The target was a protein from Micrococcales, annotated as a likely transcriptional regulator, and the sequence used may be just one domain of it. The binder was a nanobody of 115 residues.

Target sequence: MSSEAAPHRVVCRLDELLADRGLTLVQLAAATRVTVANLSVLKNDRARAVRFSTLTAVCDALGCQPGDLLVVVPEPRV

Starting nanobody: QVQLQESGGGLVQAGGSLRLSCAASGSVSSIRAATWYRQAPGKQREWVATMIDDDNKLYASSVEGRFTLSRDNAKNTVYLQMNSLKPEDTAVYYCNLKDRYRDYWGQGTQVTVSS

Computed backbone of the complex, before any changes:
Amino acid sequence: MSSEAAPHRVVCRLDELLADRGLTLVQLAAATRVTVANLSVLKNDRARAVRFSTLTAVCDALGCQPGDLLVVVPEPRV
Amino acid sequence: QVQLQESGGGLVQAGGSLRLSCAASGSVSSIRAATWYRQAPGKQREWVATMIDDDNKLYASSVEGRFTLSRDNAKNTVYLQMNSLKPEDTAVYYCNLKDRYRDYWGQGTQVTVSS
């Protein structure tokens, strides 16, 4: 039980994209009309799903594509 | 067929100002977002600013307070007012307009800021 494997290996690069642009989560929430809470869940890799409408809004605001925001990471080594 | 044309670029001394225009020709439905990017030689394209609507504008921290987005709905044109220009702002500036279904890109306009 030492490892809690997530049901998936998708991680979100929202922190990196915000830092590169000098934007805050609050600014993004205002621009996309997605709540800070929902963006925080996504940013901290706690989301189980994301709506395509949310993906569209975030990517439009940040000038990126879904593949810039979400990546599949390798399996952890044991 | 929708065509975008950026204009207003040129050579300016540091501290100067330029206003870029992005004008759409042809039939364009309601614009959902307008974005400016820039690309300096040998660098990756950099996001500069996005206007989602008149009340929702985002700027890269490198240009915040110096660049301002606006639009003229009657002319179907988006503007980027660039003040206090720095040599680091030298790049080809590209406009992207999005409606409900499509992206539209211009050919770019060169901005050169001399020290």

The site on the target combined helical residues (R21, Q27, A30, A31, A57, D60, A61, L62) with loop residues (G22, L23, R33, G63, C64). The nanobody met it mainly through CDR2, assisted by framework residues Y37, W47 and S61. Numbering runs sequentially along each chain and follows no antibody scheme. Every structure, and every gain, loss or neutral effect described here, was computed rather than measured. Each mutant was built on the running best, initially the starting nanobody, and compared with it.

The first mutant, I52M, changed a CDR2 isoleucine that rested against the target's A31 and A61. The prediction was that binding would improve, and it became the running best. M52 contacted the target's D60 and A61, while the binder's D54 gained a salt bridge with the target's R33. The longer, more flexible methionine may have let the loop settle into a better position.

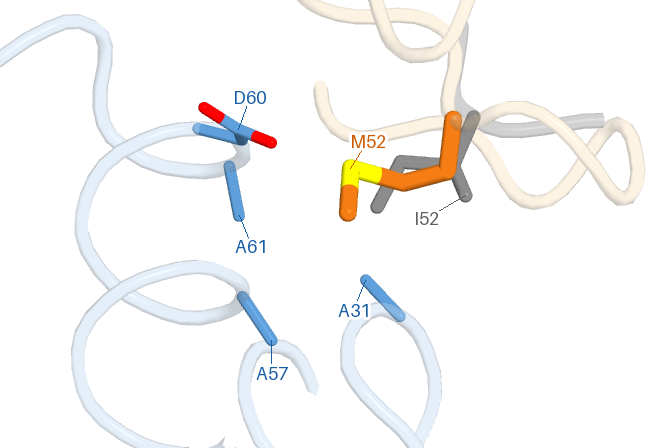
I52M beside the target's A31, A57, D60 and A61, with the old side chain in gray, the new one in orange and target residues in blue. In every panel, a dashed line is a polar contact in that particular model; the text follows the consensus of the predictions, so the two can differ.

L58H+Y59K replaced a leucine that lay against the target's L23, Q27, A31 and A61, and a tyrosine that only grazed its R21 and L23. Engineered into the running best, the pair was predicted to loosen binding greatly. No reliable complex emerged. A polar histidine may suit that largely nonpolar patch poorly, but the two effects could not be separated.

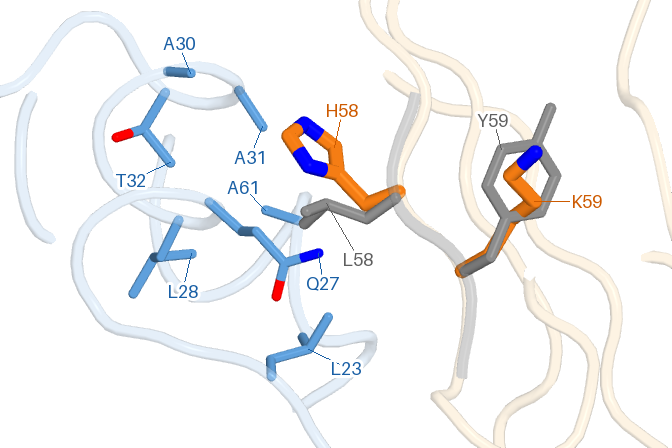
L58H+Y59K overlaid on the earlier pose, near the target's L23, Q27, A31 and A61.

K98G removed a CDR3 lysine that made marginal contact with the target's D60. When it was introduced, predicted binding declined steeply, and the nanobody could not be placed with confidence. So light a contact hardly explained this. The positive charge may have complemented the aspartate, or glycine may have made the loop too flexible.

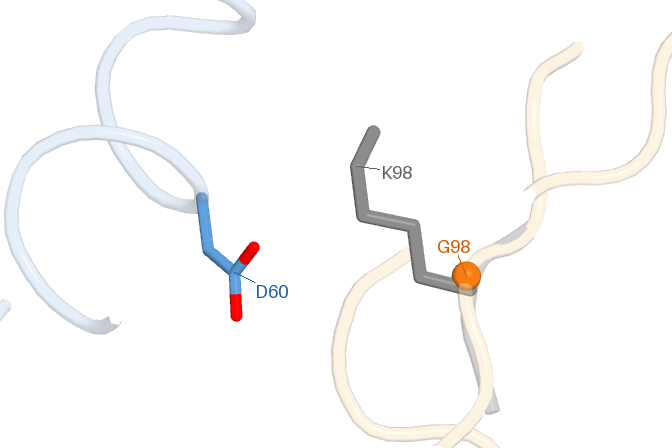
K98G overlaid on the earlier pose, near the target's D60.

A33N enlarged a CDR1 alanine that sat against the target's D60. Following this substitution, the nanobody was expected to bind about as tightly as the running best, and alanine was kept. The asparagine leaned on the same aspartate, suggesting room for a slightly larger side chain but no benefit from an amide.

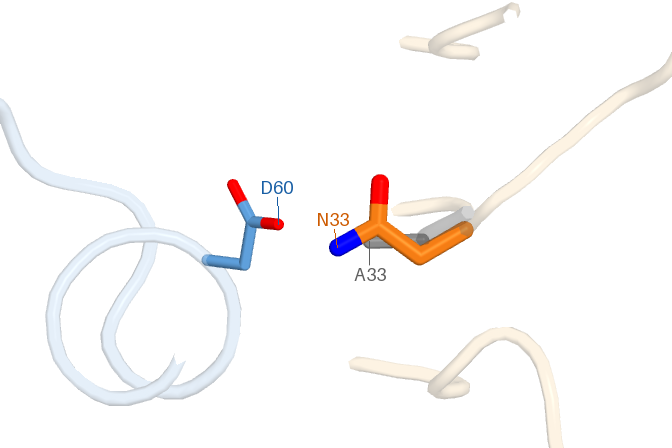
A33N beside the target's D60.

A33V+N56I changed that alanine together with a CDR2 asparagine, which touched the target's A31 and hydrogen-bonded to the backbone of its A30. The model suggested enhanced recognition of the target, and both substitutions joined the running best. V33 still met the target's D60, and I56 kept the A31 contact without the hydrogen bond. Added nonpolar surface plausibly outweighed that loss, though neither substitution could be credited alone.

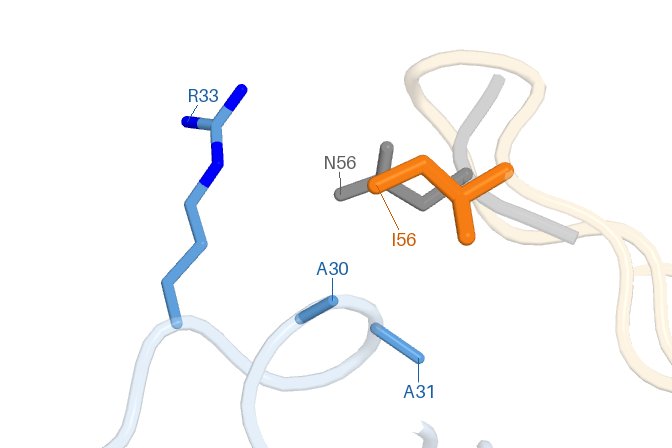
N56I beside the target's A30, A31 and R33.

V33I+L58R lengthened the valine next to the target's D60 and put arginine in place of the leucine covering its L23, Q27, A31 and A61. With both made, binding would probably be severely compromised. The model found no dependable arrangement. A long, charged side chain on a nonpolar patch was a likely cause, although the isoleucine may have contributed.

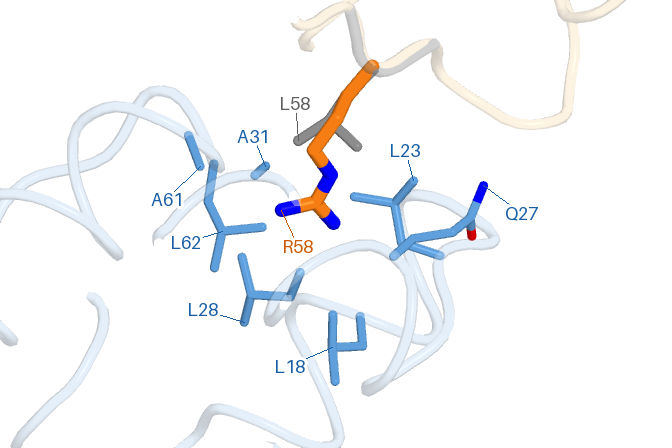
L58R overlaid on the earlier pose, among target residues including L23, Q27, A31 and A61.

L58I+Y59N swapped the same leucine for its isomer and replaced the tyrosine at the fringe of the target's R21 and L23. In the running best, these substitutions were computed to loosen binding drastically, leaving the docking uncertain. Isoleucine is as hydrophobic as leucine but branches nearer the backbone, so shape may matter here, unless the loss of tyrosine was responsible.

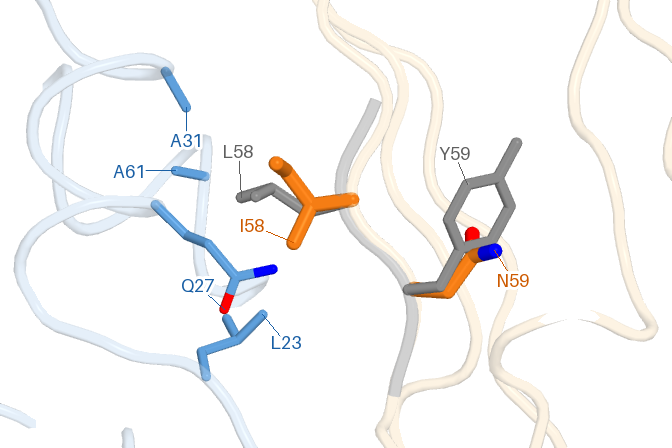
L58I+Y59N overlaid on the earlier pose, near the target's L23, Q27, A31 and A61.

T35N altered a CDR1 threonine that brushed the target's D60 and G63. When it was introduced, predicted binding fell sharply, with no trustworthy complex. The faint contacts offered little explanation. Threonine may fit a tight space or support neighboring binder residues in a way that asparagine cannot.

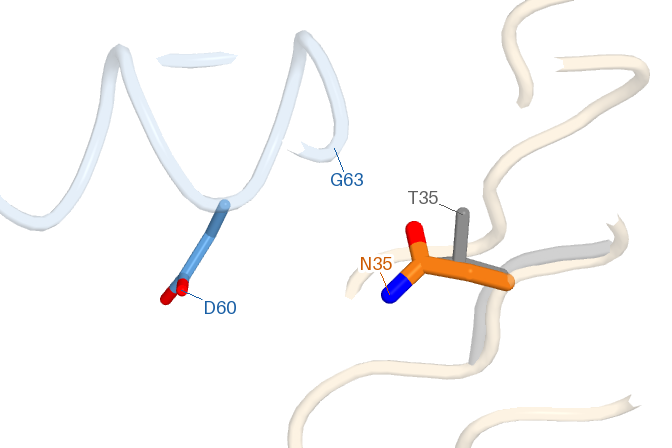
T35N overlaid on the earlier pose, near the target's D60 and G63.

K57I changed a CDR2 lysine that had no consistent contact with the target. Following it, the nanobody was expected to bind more tightly, and this mutant became the running best. I57 made no lasting contact either, so any benefit was presumably indirect. Isoleucine favors an extended backbone and might have steadied the stretch between the binder's I56 and L58.

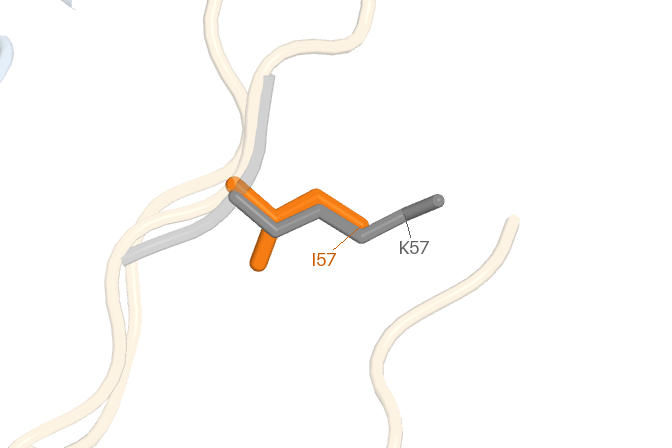
K57I, with no target residue close enough to be drawn.

D54Y replaced the CDR2 aspartate that formed the salt bridge with the target's R33. The model suggested that this hindered recognition. The tyrosine still lay against the arginine, but a neutral ring apparently could not make up for the lost pairing of charges.

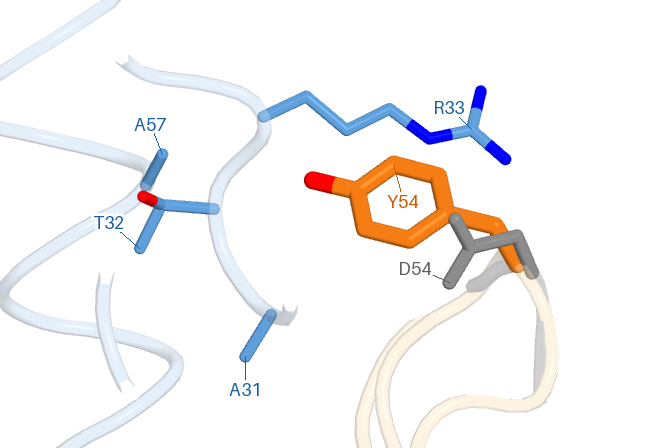
D54Y beside the target's A31, T32, R33 and A57.

Y59N, now alone, changed the tyrosine that skimmed the target's R21 and L23. With this substitution, binding would probably be compromised. N59 skimmed the same residues, so the contacts did not explain the decline, and the ring may instead support the binder's own structure. The loss was milder than with L58I+Y59N, hinting that L58I had done harm too, although the running best had since changed.

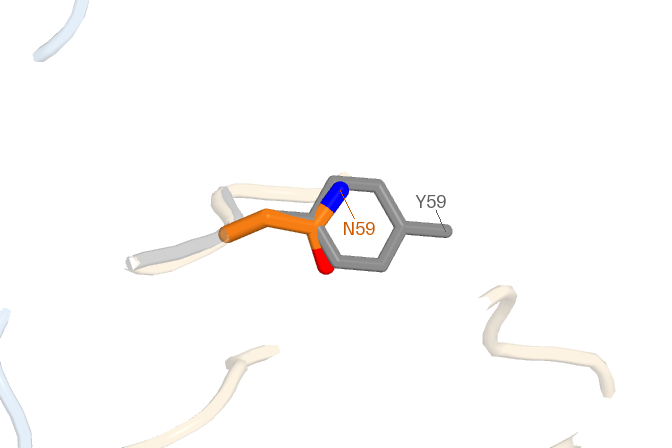
Y59N, with no target residue close enough to be drawn.

V33R put arginine in place of the valine touching the target's D60. Engineered into the running best, it loosened predicted binding severely. No convincing complex formed, despite the opposite charge nearby. Since alanine, asparagine and valine had all been accommodated, arginine was probably too large.

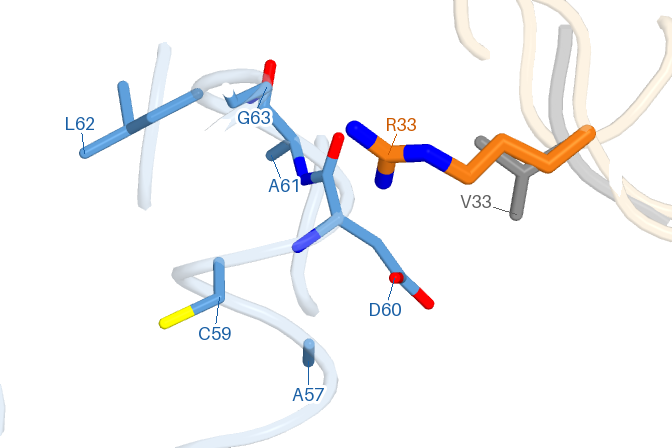
V33R overlaid on the earlier pose, near target residues including A57, D60, A61 and G63.

L58Y+K98Y placed tyrosines at the leucine facing the target's L23, Q27, A31 and A61, and at the lysine just reaching its D60. When both were introduced, computed binding declined greatly, and the nanobody's position became uncertain. Crowding at binder position 58, loss of charge at 98, or both could have been responsible.

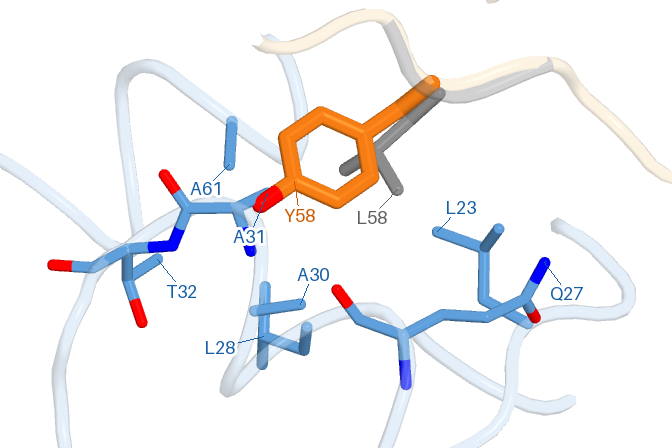
L58Y overlaid on the earlier pose, near target residues including L23, Q27, A31 and A61.

T50V changed a CDR2 threonine that nestled against the target's A61 and hydrogen-bonded to its backbone. Following this, the nanobody was predicted to bind far less tightly, and no reliable placement was found. Valine is nearly the same shape as threonine but has a methyl in place of the hydroxyl, which points to the hydrogen bond as the feature that mattered.

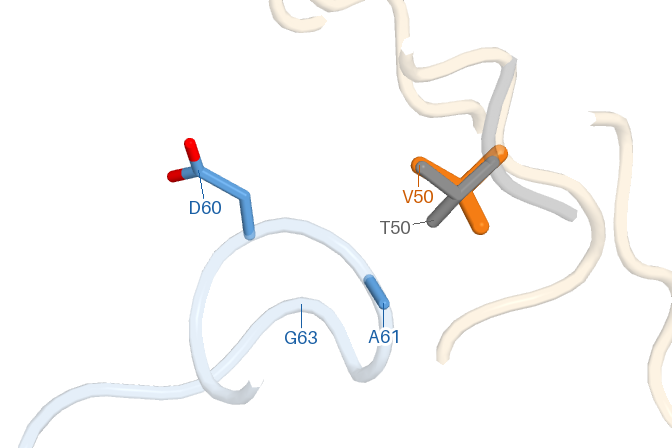
T50V overlaid on the earlier pose, near the target's D60, A61 and G63.

D54A+Y59R replaced the aspartate paired with the target's R33 and the tyrosine bordering its R21 and L23. The model suggested poorer recognition. A54 scarcely reached the target's R33, and R59 remained peripheral. The binder's M52 also lost a contact with the target's A31 that it made in the running best. The missing salt bridge was a plausible cause, but both positions had already proved sensitive individually.

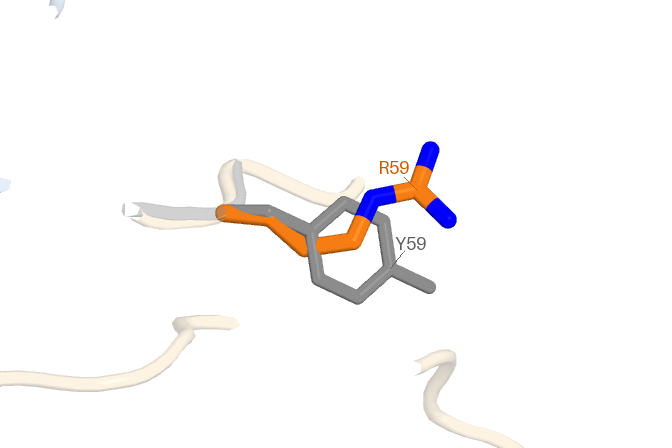
Y59R, with no target residue close enough to be drawn.

T50Y exchanged the threonine bonded to the backbone of the target's A61 for an aromatic residue. If it were made, binding would probably be badly compromised. The complex could not be modeled confidently. Tyrosine has a hydroxyl, but it likely sits too far out to reproduce the bond, and the ring adds considerable bulk.

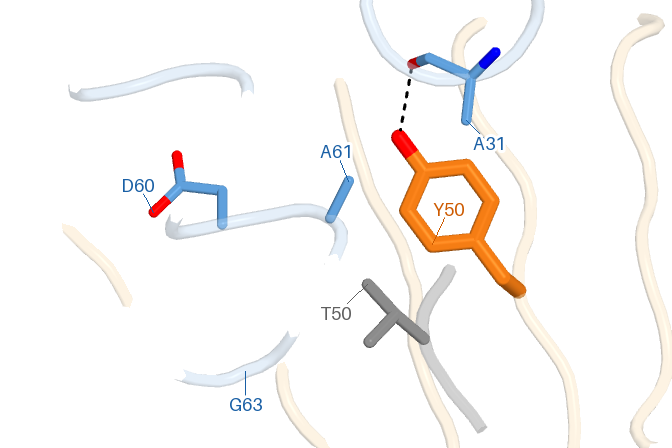
T50Y beside the target's A31, D60, A61 and G63.

V33Y+T50R enlarged both the valine at the target's D60 and the threonine at its A61. Engineered into the running best, the pair was expected to weaken binding greatly. No credible docking resulted, consistent with the crowding suspected when each position was enlarged separately.

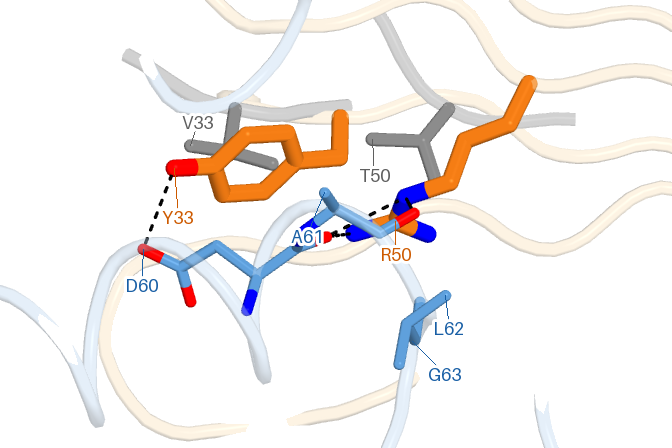
V33Y+T50R beside the target's D60, A61, L62 and G63.

L58D put a carboxylate in place of the leucine resting on the target's L23, Q27, A31 and A61. When it was introduced, predicted binding dropped steeply, without a dependable complex. This mutant isolated binder position 58, and suggested that a short, charged side chain cannot stand in for leucine on this mostly nonpolar surface.

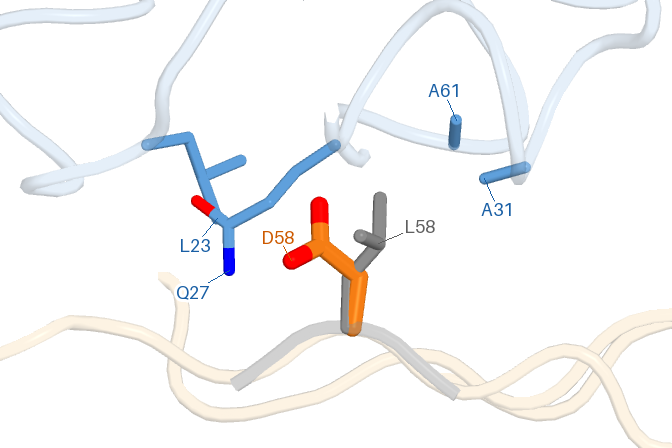
L58D overlaid on the earlier pose, near the target's L23, Q27, A31 and A61.

The best design overall carried A33V+I52M+N56I+K57I. It was predicted to bind far better than the starting nanobody, although its modeled interface was only moderately confident.

Final nanobody: QVQLQESGGGLVQAGGSLRLSCAASGSVSSIRVATWYRQAPGKQREWVATMMDDDIILYASSVEGRFTLSRDNAKNTVYLQMNSLKPEDTAVYYCNLKDRYRDYWGQGTQVTVSS

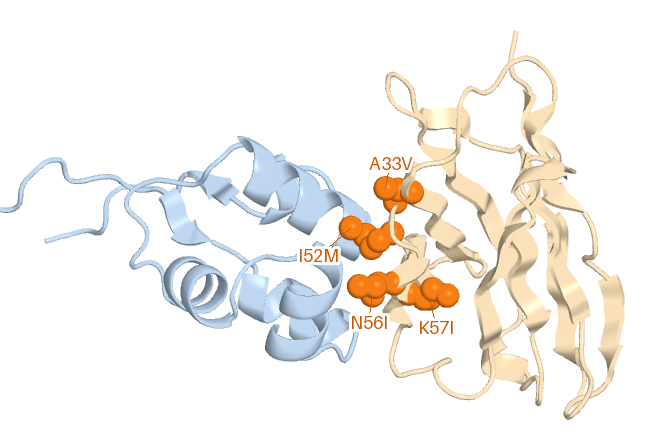
The final complex, with the target in pale blue, the binder in pale orange and the side chains that differ from the start as orange spheres.

For this target, the predictions favored nonpolar cover of the surface around its L23, A31 and A61, supplied by leucine at binder position 58, methionine at 52 and isoleucine at 56. They also favored two polar anchors: threonine at 50, bonded to the backbone of the target's A61, and aspartate at 54, paired with its R33. Binder position 33 suited a compact residue such as valine beside the target's D60, and isoleucine was preferred to lysine at 57 despite making no steady contact.

The framework completed the modeled interface, though these residues were never varied. The binder's W47 lay against the target's R21 and L23, while its Y37 and S61 hydrogen-bonded to the backbones of the target's G63 and R21, respectively. The predictions argued against bulk at binder positions 33 and 50, losing the hydroxyl at 50 or the charge at 54, and replacing L58, particularly with a charged residue. They also favored keeping the binder's T35, Y59 and K98, whose light contacts understated how much changing them could cost.